Minibinder mutants against sulfatase modifying factor 1

The target is sulfatase modifying factor 1 from ray-finned fish (Actinopterygii).

Target sequence: GGLENGAAGGFVEGVAAAPWWSPVKGADWRHPEGPDSTIEHRMNHPVLHVSWSDAQAYCHWAKRRLPTEAEWELACRGGLQDRLYPWGNKLMPRGQHYANLWQGDFPNHNTAEDGYANTSPVMSFPVNGFGLYDMVGNAWEWTADWWNVHHTTEDKYNPKGPETGTDRVKKGGSYMCHKSYCYRYRCAARSQNTPDSSASNLGFRCAADADS

Starting binder, the first parent: MSKEEEVKELREEMKEAAKDYGFSEEQVKRLDQFIEALKEMGIISPGFNFKILYLPIAHLVQENKAKQ

Predicted structure:
């Protein structure tokens, strides 16, 4: 059976995977890696360079939604209590990399000891206890929550419309995280971006309410 | 480019993708619904990034592969 996020009444799905392109001669959205490539070649990497609004639109179209921060964090913990990472408190269990993070001299040189200098294909590292991949590292992931104003619902229900300029919460860290610079690749850690911004290390996954 | 011109270009890109990937008539309607959702959410504006079309297109390609 599928995994349940339990606390929020939803089910967090696997990471959204879609073609992700960089400057490649002859590339376009239908041939992201050049004239002989197909969209299928890129479907196993996290989608990047999407704004919060983009992610919301896709999740709704797919009959899903963005997870709340609480749902995301519950899913990340994978059934463990008060652990730093989805698999426990050791960053490298038995000396093995369990997440795609930065190694070496940030930001000048990634030695890529975990096998990847940039994002990795989804499912390249061990699942957590709920069978979810990549809950920390690889790509930051958008959540539905406003940063620092999650407990205030008046802005969402204001008849004049909410003021813009506050940030949405992102979770999990990315391949650009290194303990000397970014220790936010723990389940409890959080960060933010404006909802109309995007980044090369920021993607998302969708969630759904538990089916019957 | 105006909002209306952006929508027209999105629909043309959708039609090309449907032809390239052999999407069914139902799948084409679902792609059109995505474009309508973008319009309703106010996401489409001058300078809009057409790469967002990758999301629903990849989704439908993956659905077709899962049927095999």
């Amino acid at each position: 059976g599928g995994l349940e996020n339990g606390a929020a009444g939803g089910f967090v799905e696997g990471v959204a995977a879609a073609p992700w392109w960089s400057p490649v001669k002859g590339a376009d959205w239908r041939h992201p890696e050049g004239p002989d490539s197909t969209i299928e070649h890129r479907m196993n990497h996290p989608v990047l360079h999407v704004s919060w609004s983009d992610a919301q639109a896709y999740c709704h179209w797919a009959k899903r939604r963005l997870p709340t921060e609480a749902e995301w964090e519950l899913a990340c913990r994978g059934g463990l209590q008060d652990r730093l990472y989805p698999w426990g408190n050791k960053l490298m269990p038995r000396g093995q990399h369990y997440a795609n993070l930065w190694q070496g001299d940030f930001p000048n040189h990634n030695t890529a000891e975990d096998g990847y200098a940039n994002t990795s294909p989804v499912m390249s590292f061990p699942v957590n206890g709920f069978g979810l991949y990549d809950m920390v590292g690889n790509a930051w992931e958008w959540t539905a929550d406003w940063w620092n104003v999650h407990h205030t619902t008046e802005d969402k229900y204001n008849p004049k419309g909410p003021e813009t300029g506050t940030d949405r919460v992102k979770k999990g860290g990315s391949y650009m995280c290194h303990k000397s610079y970014c220790y936010r690749y723990r389940c409890a850690a959080r960060s933010q971006n404006t909802p109309d911004s995007s980044a090369s290390n920021l993607g998302f996954r969708c969630a759904a309410d538990a089916d019957s | 480019m105006s909002k209306e011109e952006e929508v027209k270009e999105l629909r043309e890109e959708m039609k090309e993708a449907a032809k390239d990937y052999g999407f069914s008539e139902e799948q084409v309607k679902r792609l059109d619904q995505f474009i309508e959702a973008l319009k309703e959410m106010g996401i489409i504006s001058p300078g809009f990034n057409f790469k967002i079309l990758y999301l629903p297109i990849a989704h439908l390609v993956q659905e077709n592969k899962a049927k095999q």

All structures and changes in binding described here come from computation, not from measurement.

1. Gln33Ile/Leu55Trp. In the binder, Gln33 on helix 2 only grazes target Trp61, while Leu55 on helix 3 sits against target Val47, Tyr58 and Phe204. Predicted binding is sharply reduced, and the parent is kept. The mutant cannot be placed reliably on the target. Tryptophan may be too large for the hydrophobic patch that leucine fills, but neither mutation is tested alone.

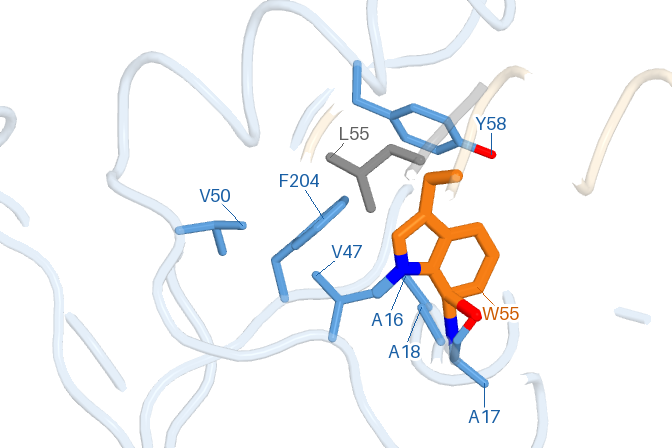
Leu55Trp, with the old side chain in gray, the new one in orange and target residues, including Val47, Tyr58 and Phe204, in blue. Here and below, any dashes link polar atoms that lie close in one sampled model; only those that persist from model to model count as bonds in the text.

2. Lys65Leu. Binder Lys65, late in helix 3, makes marginal contact with target Glu40. The mutant scores far below the parent and is dropped. Its position on the target is uncertain, so any explanation is tentative, but a positive charge may suit this acidic neighborhood better than a hydrocarbon side chain.

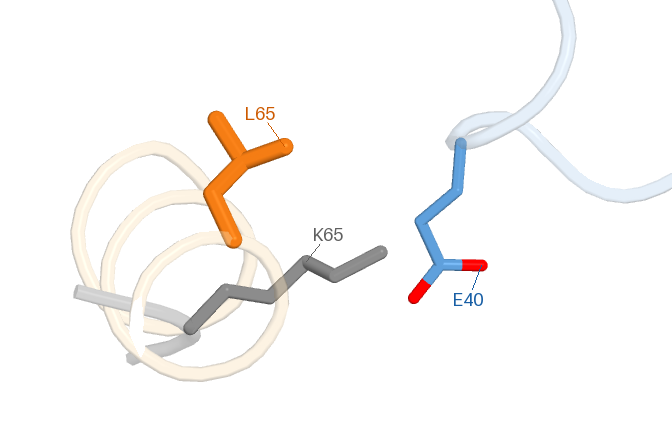
Lys65Leu laid onto the parent's pose, with target Glu40.

3. Ala58Phe. Ala58, on binder helix 3, lightly brushes target Met43. Computed binding goes down, and alanine stays. No dependable model of the complex emerges. One possibility is that a bulky, wholly nonpolar ring is hard to accommodate here.

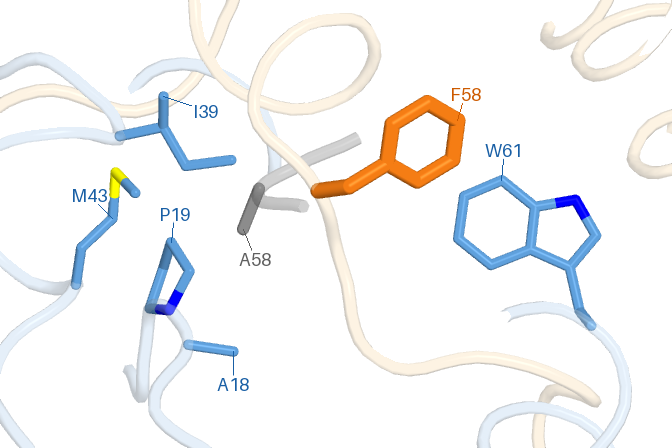
Ala58Phe laid onto the parent's pose, with target Ala18, Pro19, Ile39, Met43 and Trp61.

4. Ala37Ile. Ala37, on binder helix 2, has no consistent contact with the target. The modelled interface improves, and this mutant becomes the parent. Isoleucine reaches Ala57, His60 and Trp61 on a target helix, although binder Phe34 loses touch with target Tyr58. The larger, branched side chain probably fills a gap that alanine leaves open, burying more nonpolar surface.

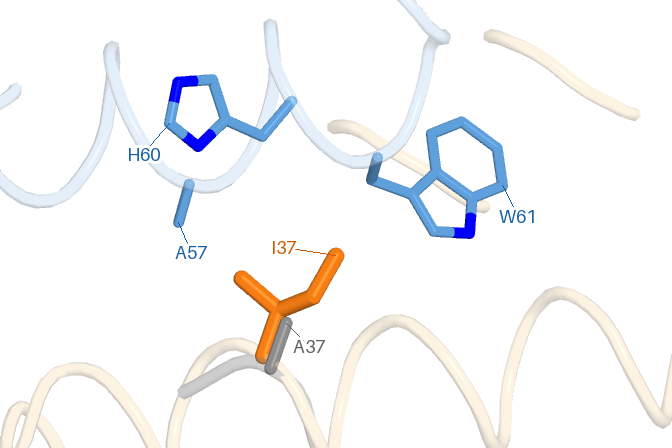
Ala37Ile with target Ala57, His60 and Trp61.

5. Phe50Arg. Phe50, early in binder helix 3, only skims target Trp29. Predicted binding is improved, and the mutation is carried forward. Arginine finds no lasting target partner. Binder Phe34 regains target Tyr58, while binder Glu13 loses its salt bridge to target Arg30 and binder Leu53 leaves target Trp29. These contacts do not readily explain the gain; a charged residue may simply suit a site near solvent.

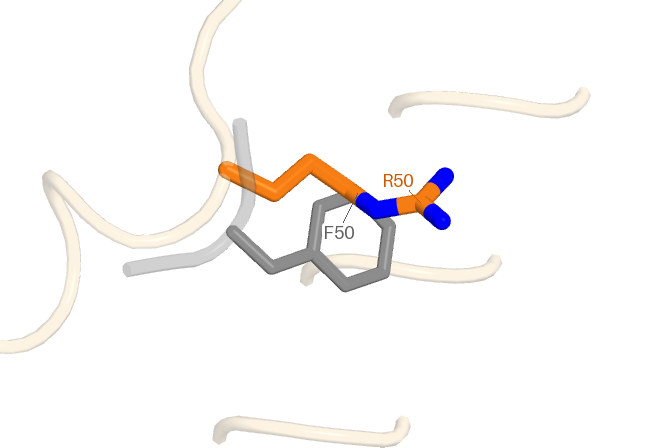
Phe50Arg, with no target residue close enough to draw.

6. Asn49Trp. Asn49, in the binder loop before helix 3, rests against target Trp21. The mutation is predicted to be very harmful and is not kept. Tryptophan makes no persistent target contact, though binder Tyr54 picks up target Pro32. The large ring may be unable to occupy the space that the small, polar asparagine uses.

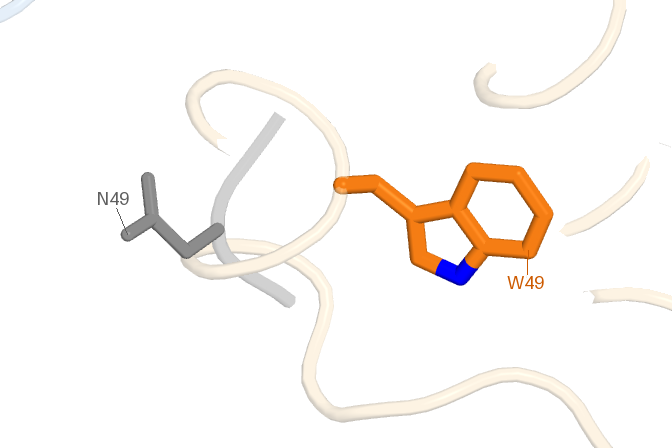
Asn49Trp, with the parent laid onto the mutant's pose and no target residue close enough to draw.

7. Tyr21Met. Tyr21, on binder helix 1, lies against target Trp29. Predicted binding is essentially unchanged, so the parent stands. Methionine touches the same tryptophan and seems an adequate substitute for the ring. Elsewhere, binder Asn49 gains a hydrogen bond to the backbone of target His49, and binder Glu16 loses a salt bridge to target Arg30.

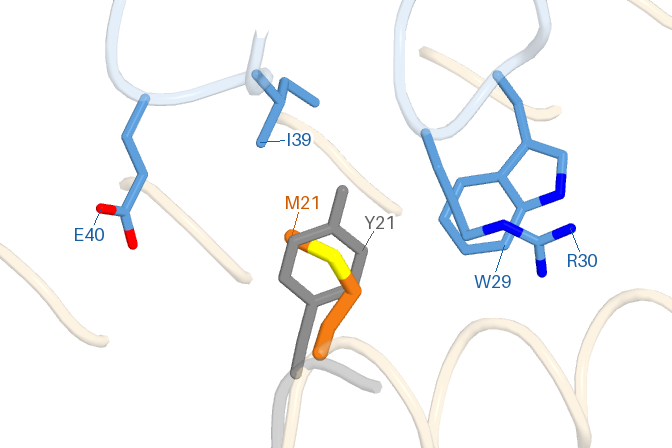
Tyr21Met with target Trp29, Arg30, Ile39 and Glu40.

8. Glu36Asp/Ala58Tyr. Glu36, on binder helix 2, has no regular target partner, and binder Ala58 just reaches target Ala18, Ile39 and Met43. Computed binding goes up, and both mutations pass into the parent. Asp36 also stays off the target. The new tyrosine nestles among target Ala18, Pro19, Trp20, Pro32 and Asn44, and hydrogen-bonds to Asn44. Binder Asn49 bonds to the backbone of target His49, and binder Leu55 gains target Trp21, while binder Ala17 and Tyr21 leave target Trp29. The hydroxyl could explain the contrast with phenylalanine in mutant 3, but the parent differs and a contribution from Asp36 cannot be excluded.

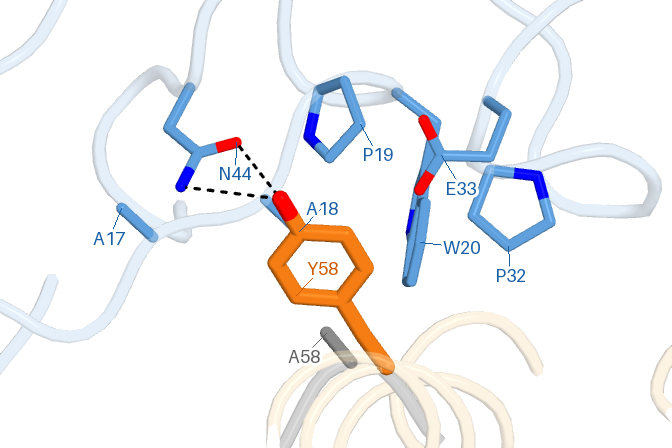
Ala58Tyr with target residues including Ala18, Pro19, Trp20, Pro32 and Asn44.

9. Ile52Tyr. Ile52, on binder helix 3, leans on target Asp54. The modelled interface deteriorates severely, and isoleucine is retained. Tyrosine meets target Trp21, His49 and Val50 and hydrogen-bonds to the His49 backbone, but the binder shifts and its Asn49 loses the bond to that same backbone. The ring probably makes room for itself at the expense of the overall fit.

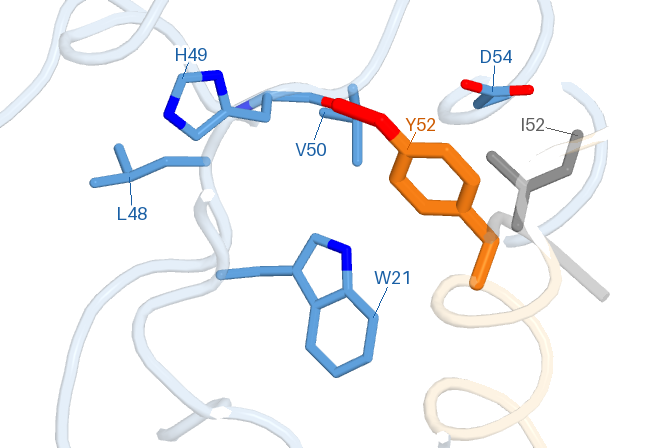
Ile52Tyr with target Trp21, Leu48, His49, Val50 and Asp54.

10. Pro56Ala. Pro56, within binder helix 3, contacts target Tyr58 and Trp61. The mutation is predicted to be harmless but no gain, and the parent is kept. Alanine holds only Trp61, while binder Ile52 now reaches target Tyr58 and Phe204, which may make up the difference.

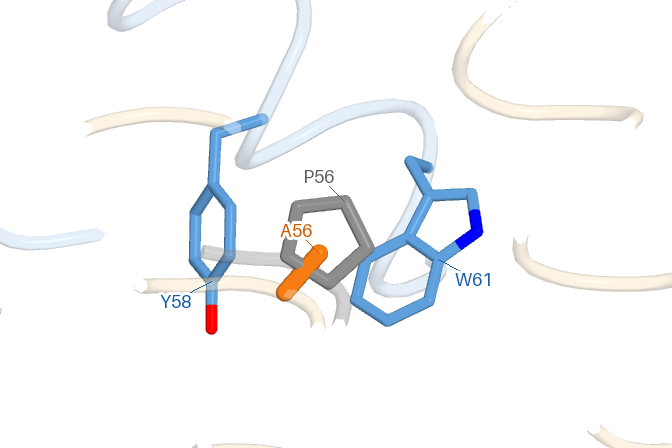
Pro56Ala with target Tyr58 and Trp61.

11. Tyr21Ala/Arg30Ile. Binder Tyr21 now rests on target Pro32, and binder Arg30, on helix 2, has a backbone hydrogen bond with target Trp61. Computed binding drops steeply, and neither mutation is kept. Ala21 touches target Trp29, and Ile30 keeps the backbone bond while lying against Trp61. Binder Tyr58 loses its packing with target Asn44. That change, the lost bulk at position 21 or the lost charge at position 30 could each matter, and this mutant does not separate them.

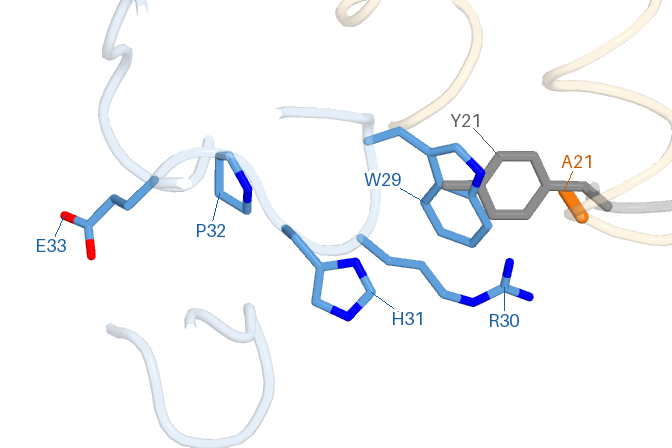
Tyr21Ala with target Trp29 through Glu33.

12. Ile52Ser. The parent's Ile52 sits beside target Asp54. Predicted binding is reduced, and the mutant is set aside. Serine still touches Asp54, but among other rearrangements binder Asn49 loses its bond to target His49 and binder Tyr54 leaves target Trp20. Together with mutant 9, this suggests that a medium-sized aliphatic side chain holds its neighbors in place better than a small polar one or a large ring.

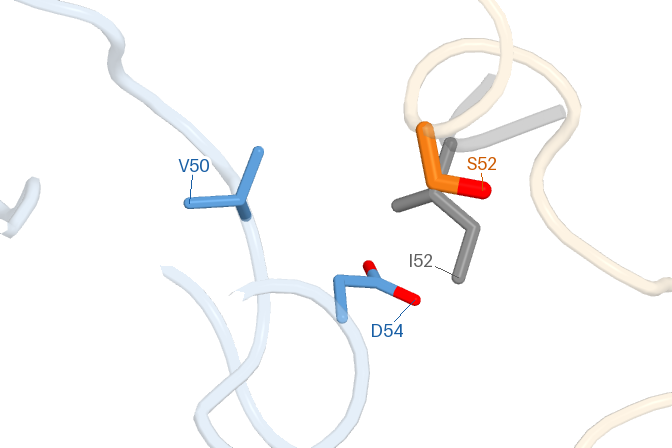
Ile52Ser with target Val50 and Asp54.

13. Tyr21Phe. This removes the hydroxyl from binder Tyr21, which contacts target Pro32. The mutant scores about level with the parent, which stays. Phenylalanine only brushes target Trp29, while binder Ala17 gains that residue and binder Tyr54 gains target Trp21. As with methionine, the hydroxyl appears dispensable.

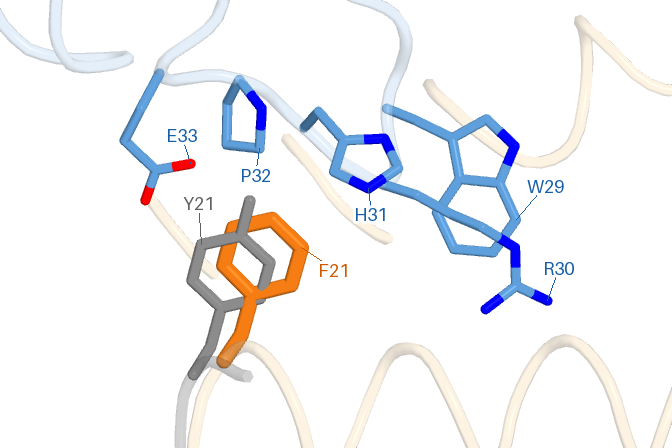
Tyr21Phe with target Trp29 through Glu33.

14. Tyr58Arg. Binder Tyr58 lies among target Ala18, Pro19, Trp20 and Pro32 and hydrogen-bonds to target Asn44. Computed binding goes down, so tyrosine remains. Arginine instead runs along target Met43 and bonds to the backbone of target His45. The binder shifts, and its Tyr54 and Leu55 lose target Trp20 and Trp21, respectively. Given the phenylalanine result, the site seems to prefer a ring and a hydrogen-bonding group together.

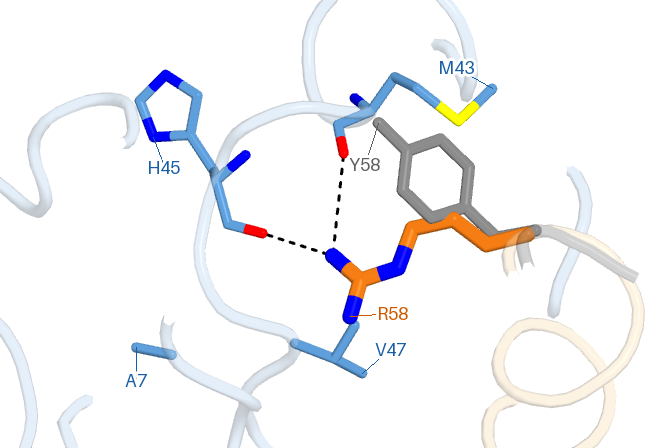
Tyr58Arg, with the parent laid onto the mutant's pose, and target Ala7, Met43, His45 and Val47.

15. Met41Tyr/Pro56Ile. Met41, on binder helix 2, spans target Ser53, Gln56 and Ala57, and binder Pro56 meets target Tyr58 and Trp61. The pair is predicted to be strongly harmful and is dropped. Tyr41 gives up Ser53 and hydrogen-bonds to target His60, while Ile56 keeps proline's partners. Binder Phe34 loses target Tyr58, and binder Leu55 loses target Trp21. Added bulk at either site may disturb the surrounding packing, but neither mutation can be singled out.

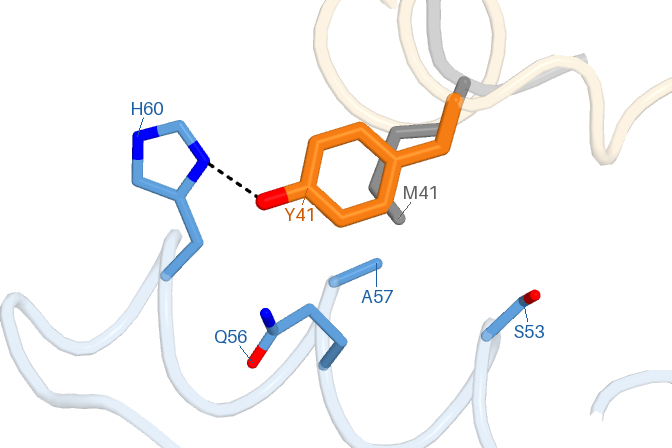
Met41Tyr with target Ser53, Gln56, Ala57 and His60.

The best design overall is mutant 8, which carries Glu36Asp/Ala37Ile/Phe50Arg/Ala58Tyr. Its predicted binding is far better than that of the starting binder, and its interface is modelled with confidence.

Final sequence: MSKEEEVKELREEMKEAAKDYGFSEEQVKRLDQFIDILKEMGIISPGFNRKILYLPIYHLVQENKAKQ

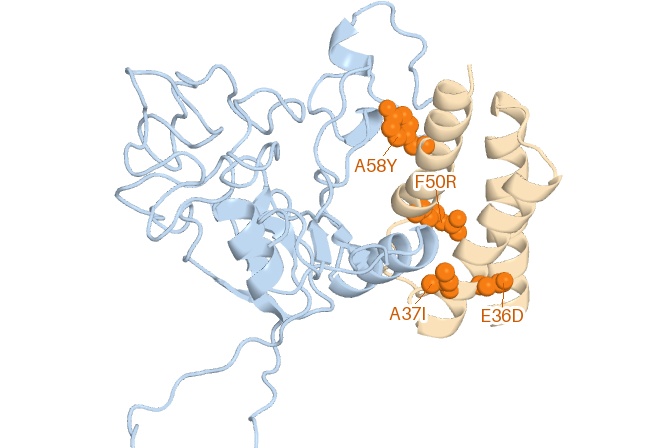
The whole final complex, with the target in pale blue, the binder in pale orange and side chains that differ from the start as orange spheres.

The predictions favor a largely hydrophobic face built from binder helices 2 and 3. On helix 2, Phe34, Ile37 and Met41 cover the target helix from Ser53 to Trp61, with isoleucine preferred over alanine at 37. On helix 3, Leu55 fills the patch formed by target Trp21, Val47, Tyr58 and Phe204, and binder Lys51, Tyr54, His59 and Leu60 lie against the target's tryptophans. Binder position 58 does best with tyrosine, whose ring meets target Pro19, Trp20 and Pro32 and whose hydroxyl can reach target Asn44.

Elsewhere in the binder, the predictions favor a medium aliphatic residue at 52, a small polar one at 49, arginine over phenylalanine at 50, and lysine at 65, which pairs with target Glu33 in the final model. Position 21 tolerates methionine or phenylalanine, and 56 tolerates alanine. The models argue against large rings at 49 and 52, serine at 52, phenylalanine or arginine at 58, and leucine at 65. Extra bulk at 41, 55 or 56, alanine at 21 and isoleucine at 30 or 33 also call for caution, though that evidence comes only from double mutants.